# Antibody Fv variants against a vertebrate cytochrome c oxidase subunit

Target, a cytochrome c oxidase subunit (residues unprefixed): MAEDIKAKLENYRTAPFDARFPNQNQTRNCWSNYLDYHRCQKALDAKGVDNTPCDWYKRVYKSLCPMSWIEKWDDQREAGTFPGKI

Starting Fv (heavy chain H:, light chain L:, each numbered sequentially): VH: QVQLVESGGGVVRPGRSLRLSCAASGFTLGQYDMNWVRQAPGKGLEWVAYIGSNFGITYYRDSVKGRFTISRDDSKNTLYLQMNSLRTEDTAVYYCARAWFEFNPGNVWSEIMDVWGLGTTVTVSS VL: DIVMTQSPLSLSVTPGEPASISCRSSQSVVDTDGNSYLDWYLQKPGHSPQLLIYLASNRYSGVPDRFSGSGSGTEYTLKISRVEAEDVGVYYCMQDLETRDTFGQGTKLEIK

Here is the predicted structure of the unmutated complex.
Amino acid sequence: MAEDIKAKLENYRTAPFDARFPNQNQTRNCWSNYLDYHRCQKALDAKGVDNTPCDWYKRVYKSLCPMSWIEKWDDQREAGTFPGKI
Amino acid sequence: QVQLVESGGGVVRPGRSLRLSCAASGFTLGQYDMNWVRQAPGKGLEWVAYIGSNFGITYYRDSVKGRFTISRDDSKNTLYLQMNSLRTEDTAVYYCARAWFEFNPGNVWSEIMDVWGLGTTVTVSS
Amino acid sequence: DIVMTQSPLSLSVTPGEPASISCRSSQSVVDTDGNSYLDWYLQKPGHSPQLLIYLASNRYSGVPDRFSGSGSGTEYTLKISRVEAEDVGVYYCMQDLETRDTFGQGTKLEIK
Repeated sequence: MAEDIKAKLENYRTAPFDARFPNQNQTRNCWSNYLDYHRCQKALDAKGVDNTPCDWYKRVYKSLCPMSWIEKWDDQREAGTFPGKI
Repeated sequence: QVQLVESGGGVVRPGRSLRLSCAASGFTLGQYDMNWVRQAPGKGLEWVAYIGSNFGITYYRDSVKGRFTISRDDSKNTLYLQMNSLRTEDTAVYYCARAWFEFNPGNVWSEIMDVWGLGTTVTVSS
Repeated sequence: DIVMTQSPLSLSVTPGEPASISCRSSQSVVDTDGNSYLDWYLQKPGHSPQLLIYLASNRYSGVPDRFSGSGSGTEYTLKISRVEAEDVGVYYCMQDLETRDTFGQGTKLEIK
């Protein structure tokens, strides 16, 4: 659980860009980490365990995503209309 | 080259179980959210279930919640639908469909189902 | 759930003539960003569904330009400028604003 999340984050950081996301696809890397943060939080909260390991995804998407996208997505989540399923 | 192929459909009596499989080829299933969509004979499309690529995120239509379980085995590149306590109204062709979030002008991400399987038929009759 | 209502349910068109299919939602499918989360799918006879239009008006890759989508709020339209024999099938609108996607009941397009 926490170990699985850390293993995923370690694999994610093995290169200047993740092999799953070529540097031309930083936009998808941003999106994927935004989704993974919120999915991680929901999953750990549902199990009643500490969700602070999810913060690794937040640090990544904060570094990759334009602030205006984060603000828009946060607003959409609050409205219940975020296009990603979390 | 990208393909989804469902299997495991059949004829069963109400109250029985079936497990559907959806084999993906030409892409890595683990990178995608996935859907099951069904179509009753002579009827329209009906979304059934959704599974996220990570963290066990799942969603179900109300009429199947508690009876159906969507799952994935990314090491086998395969999506599953376990259908328990089947009812006659569950009779349908079942499709798996790959979810993709398309990016378009205005920084909008929208979900589409860009690759659909061939379908597998489930008939529930007494 | 958002109910999607299509009209007409069946349409017979002479090849080369235009066709128009309407979709109405029980509540707005416009998000806080001003975009309409409304898609159109085609299911050809004997085939699985295929995407035509997403976000009300964007043609998916490989979809001919004779297909166009428009609308806002609760009212949406799919138009085919010149119907061809290959366009036969059932057309579905779908909302993806809410987590539980919902389809319209379908519009069957036939050639006269």

All structures here are computed rather than measured, so every effect on binding is a prediction.

## Design 1: H:D33G

In the starting Fv, our first reference, H:D33 of CDR-H1 forms a salt bridge with R39. What happens with glycine there?

Prediction: The mutation is strongly damaging, and the Fv cannot be placed reliably on the target. Glycine has no side chain, so the likely cause is losing the negative charge that pairs with R39.

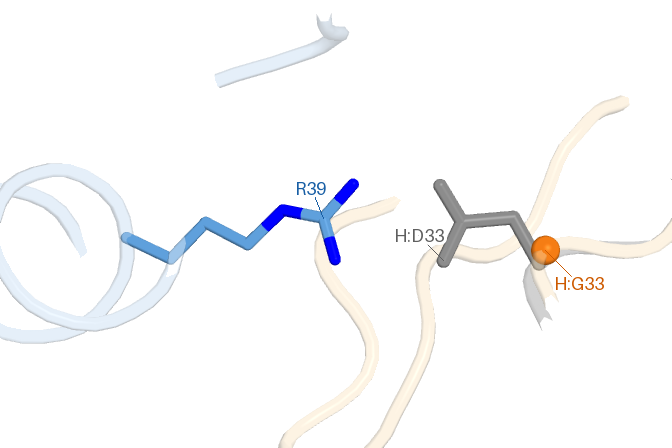
H:D33G is overlaid on the reference pose near R39, with the old side chain gray, the new residue orange and the target blue. Each close-up shows one of several predicted models, with close polar atoms joined by dashes; only those that persist from model to model count as bonds in the text.

## Design 2: H:W100E

H:W100 in CDR-H3 rests against R28. How does glutamate compare?

Prediction: It is advantageous, and this design becomes the reference. H:E100 forms a salt bridge with R28, while H:N107 and H:W109 gain contacts with W69. The charge pairing plausibly outweighs the losses, which include hydrogen bonds from H:Y59 to K42 and from the H:F101 backbone to R28.

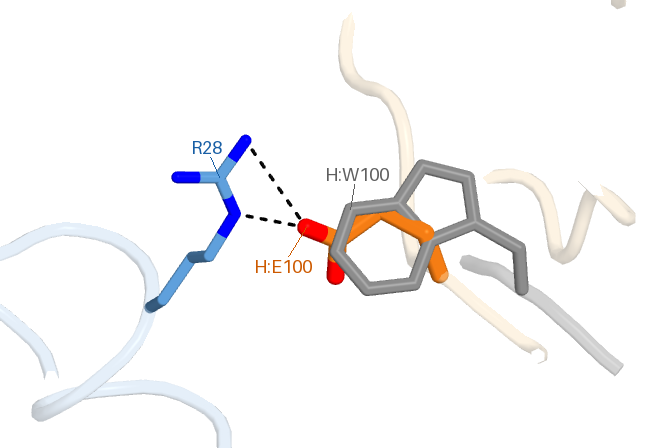
H:W100E is shown beside R28.

## Design 3: H:N54R, H:Y59W and H:E111W

In CDR-H2, H:N54 hydrogen-bonds to K8 and D36, while H:Y59 touches K85 and bonds to the I86 backbone. H:E111 in CDR-H3 pairs with K85. What follows from arginine at H:54 and tryptophan at the other two?

Prediction: The combination is strongly damaging and yields no dependable pose. Removing an acid and adding bulky rings near K85 may be responsible, but no mutation can be singled out.

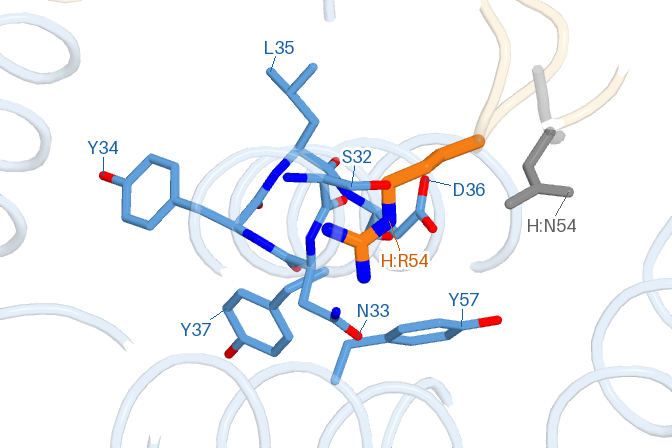
H:N54R is overlaid on the reference pose near target residues S32 to Y37 and Y57.

## Design 4: H:F103W, H:W109L and L:T32Y

In CDR-H3, H:F103 touches W69, and H:W109 lies against T27, W31, W69 and W73. L:T32 in CDR-L1 hydrogen-bonds to T81. How do tryptophan, leucine and tyrosine, respectively, fare?

Prediction: Together they are severely damaging. The modelled complex is too uncertain for contacts to explain why, though resizing several side chains at once may spoil the fit.

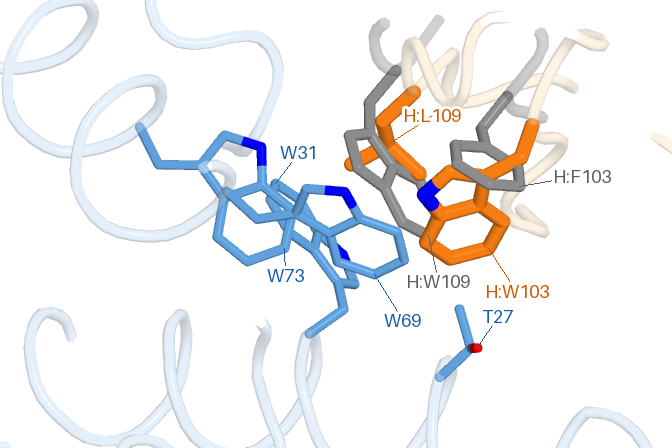
H:W109L and H:F103W appear with T27, W31, W69 and W73.

## Design 5: H:G52V, H:N54K and H:E100W

H:G52 in CDR-H2 only grazes R39, H:N54 bonds to K8 and D36, and H:E100 pairs with R28. What do valine, lysine and a return to tryptophan bring?

Prediction: The set is advantageous, and all three mutations enter the reference. H:V52 fits against R39 and K85. H:K54 forms a salt bridge with D36 and hydrogen-bonds to Y12, while neighbouring H:S53 gains a bond to R39. H:W100 touches D18 and R28 but gives up the salt bridge. Since glutamate was preferred there in design 2, the gain probably comes from CDR-H2, although its two mutations are not separated here.

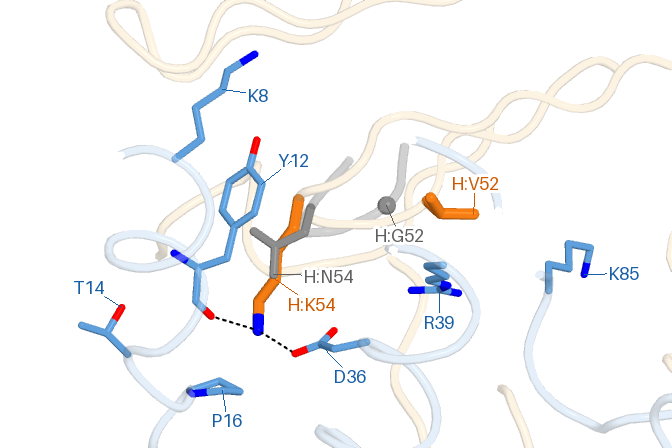
H:N54K and H:G52V are shown with K8, Y12, D36, R39 and K85.

## Design 6: H:K54T

H:K54 engages Y12 and pairs with D36. What is the effect of threonine?

Prediction: It is strongly damaging. H:T54 hydrogen-bonds to D36, but the salt bridge and Y12 contacts vanish, as do the contacts of H:S53 with R39 and H:V52 with K85. A short, neutral side chain apparently cannot replace lysine's reach and charge.

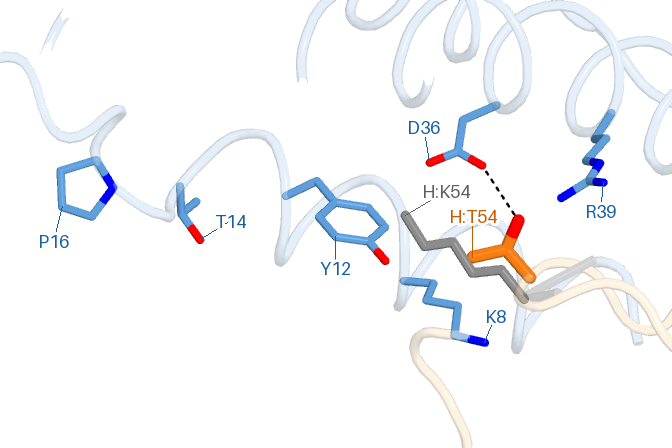
H:K54T is drawn among K8, Y12, D36 and R39.

## Design 7: H:F101G, H:N107D and L:T32S

In CDR-H3, H:F101 nestles against W31, L35 and G84, and its backbone bonds to R28. H:N107 touches W69 and bonds through its backbone to K72, while L:T32 brushes Q76. What if they become glycine, aspartate and serine?

Prediction: The combination is damaging, and the pose shifts. H:G101 keeps only the backbone bond, H:D107 retains W69 but loses K72, and L:S32 has no consistent partner. Losing the phenyl ring's hydrophobic packing is a plausible cause, though this design does not isolate it.

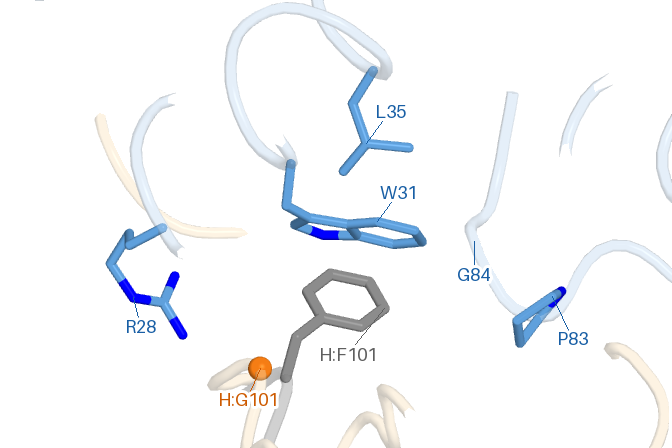
H:F101G is shown with R28, W31, L35, P83 and G84.

## Design 8: H:F101T

The ring of H:F101 contacts W31, L35 and G84. What happens when this residue alone becomes threonine?

Prediction: The mutation is damaging. H:T101 keeps the backbone bond to R28 and both touches and hydrogen-bonds to W31, but reaches neither L35 nor G84. A new salt bridge from H:E102 to R28 does not make up the difference, suggesting that this site prefers a large nonpolar group.

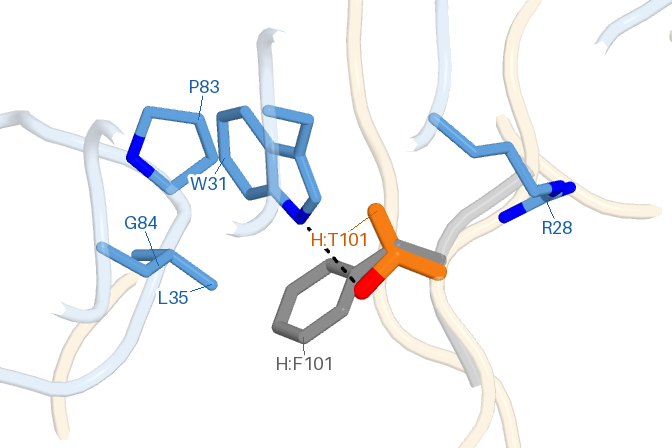
H:F101T appears among R28, W31, L35, P83 and G84.

## Design 9: H:K54L, H:W109I and L:D101W

H:K54 pairs with D36, H:W109 covers T27, R28, W31 and W73, and L:D101 in CDR-L3 pairs with K85. How do hydrophobic replacements at all three perform?

Prediction: They are strongly damaging as a group. H:L54 touches D36 and Y57, H:I109 meets W31, W73 and P83, and L:W101 scarcely reaches K85. The mutated residues' salt bridges disappear, along with that between H:E111 and K85. Lost charge pairing is a likely reason, consistent with design 6, and the effect of H:W109I itself remains unknown.

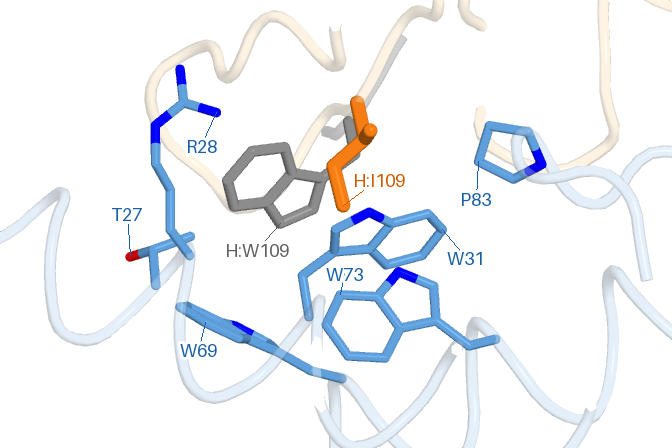
H:W109I is shown with T27, R28, W31, W69, W73 and P83.

## Design 10: L:D31N

L:D31 in CDR-L1 touches and hydrogen-bonds to Q76 and T81. What does exchanging its acid for an amide do?

Prediction: The exchange is advantageous and joins the reference. L:N31 hydrogen-bonds to T81, now including its backbone. Asparagine's side chain can donate hydrogen bonds as well as accept them, which may suit this uncharged spot better than a carboxylate.

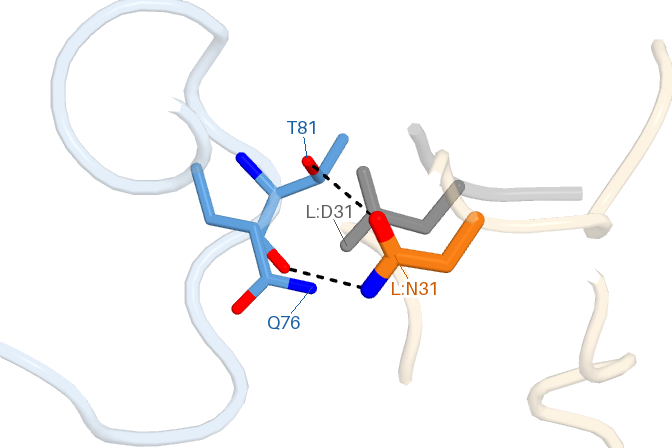
L:D31N is drawn beside Q76 and T81.

## Design 11: H:W109P

H:W109 spreads across T27, R28, W31 and W73. How does proline fare in its place?

Prediction: Proline is advantageous and is carried forward. H:P109 still meets W31 and W73. H:F103 trades W69 for R28 and W31, and H:N107 bonds to T27 instead of K72. Proline may restrain the loop while leaving room for H:F103. Similar repacking occurs in design 9, but the other mutations in designs 4 and 9 prevent a fair comparison with leucine or isoleucine.

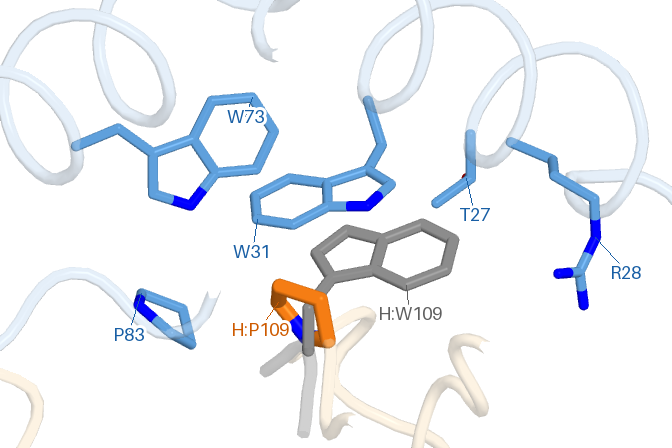
H:W109P appears with T27, R28, W31, W73 and P83.

## Design 12: H:F103Y

H:F103 now lies against T27, R28 and W31. What comes of adding a hydroxyl to its ring?

Prediction: The addition is damaging. H:Y103 keeps T27 and R28 but loses W31, and the contacts of H:N107 with T27 and H:P109 with W73 weaken. Accommodating the polar hydroxyl probably disturbs the loop's fit against the target's tryptophans.

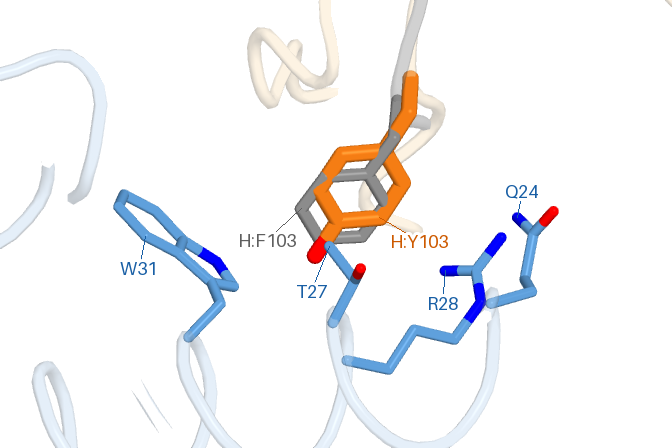
H:F103Y is shown near Q24, T27, R28 and W31.

## Design 13: L:T99Y

L:T99 in CDR-L3 touches K85 and bonds to it through the backbone. How does tyrosine compare?

Prediction: It is tolerated, with no clear gain, so the reference stands. L:Y99 makes the same contacts, presumably because a backbone bond depends little on the side chain.

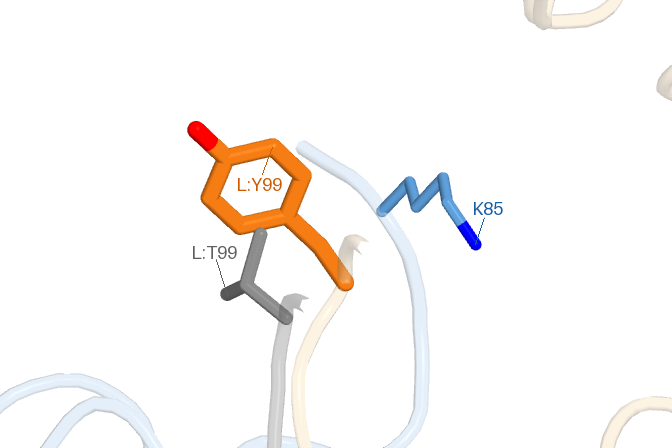
L:T99Y is drawn next to K85.

## Design 14: L:L97Y

L:L97 in CDR-L3 leans on T81. What does an aromatic ring do here?

Prediction: The mutation is tolerated but not retained. L:Y97 still touches T81, suggesting that either side chain suffices. Elsewhere, H:K54 and H:F55 gain packing with Y12 and L9, respectively, while H:P109 loses W73.

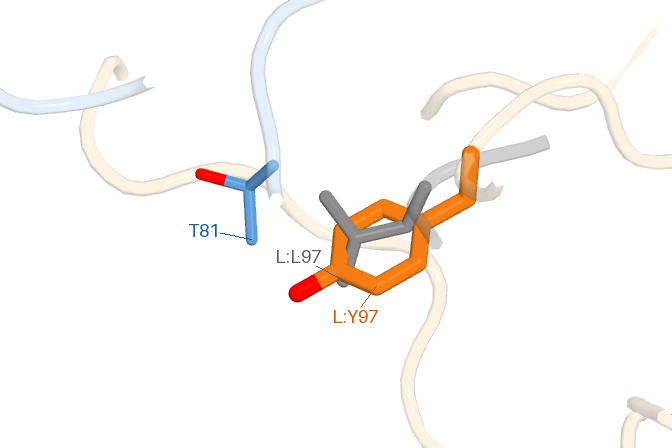
L:L97Y is shown beside T81.

## Design 15: H:Y50I

H:Y50 in CDR-H2 sits against K85. What is the effect of isoleucine?

Prediction: Isoleucine is tolerated, leaving the reference unchanged. H:I50 still contacts K85, so a ring seems unnecessary. A new salt bridge from L:D96 to K85 may offset losing the L:T99 backbone bond to K85 and the H:P109 contact with W73.

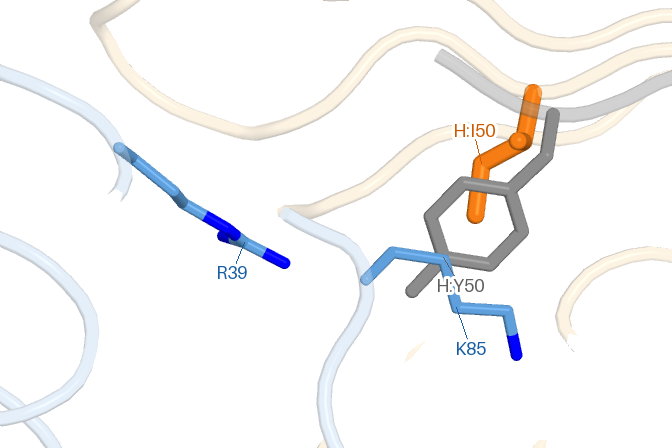
H:Y50I appears with R39 and K85.

## H:G52V, H:N54K, H:W109P and L:D31N

Design 11, carrying these four mutations, is the best overall and is predicted to bind far better than the starting Fv.

Its sequence: VH: QVQLVESGGGVVRPGRSLRLSCAASGFTLGQYDMNWVRQAPGKGLEWVAYIVSKFGITYYRDSVKGRFTISRDDSKNTLYLQMNSLRTEDTAVYYCARAWFEFNPGNVPSEIMDVWGLGTTVTVSS VL: DIVMTQSPLSLSVTPGEPASISCRSSQSVVNTDGNSYLDWYLQKPGHSPQLLIYLASNRYSGVPDRFSGSGSGTEYTLKISRVEAEDVGVYYCMQDLETRDTFGQGTKLEIK

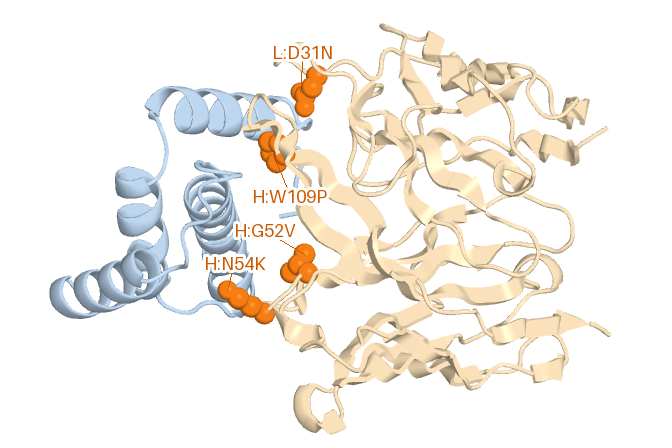
The final complex shows the target in pale blue and the Fv in pale orange, with side chains that differ from the start as orange spheres.

## What this target wants from a binder

The predictions favor complementary charges, most clearly aspartate at H:33 for R39 and lysine at H:54 for D36. H:E111 and L:D101 pair with K85, though their importance is inferred only from combined mutations. Around R39, the best design supplies nonpolar packing from H:V52, H:F55 and H:I57.

Near W31 and W73, the models favor phenylalanine at H:101 and H:103 with a compact proline at H:109, while T81 suits an amide at L:31. Glutamate at H:100 is preferred to tryptophan in the starting background but is untested in the final one. H:50, L:97 and L:99 accept the replacements tried.

The predictions argue against removing the charged partners of R39, D36 and probably K85, shrinking H:F101, or adding a hydroxyl to H:F103.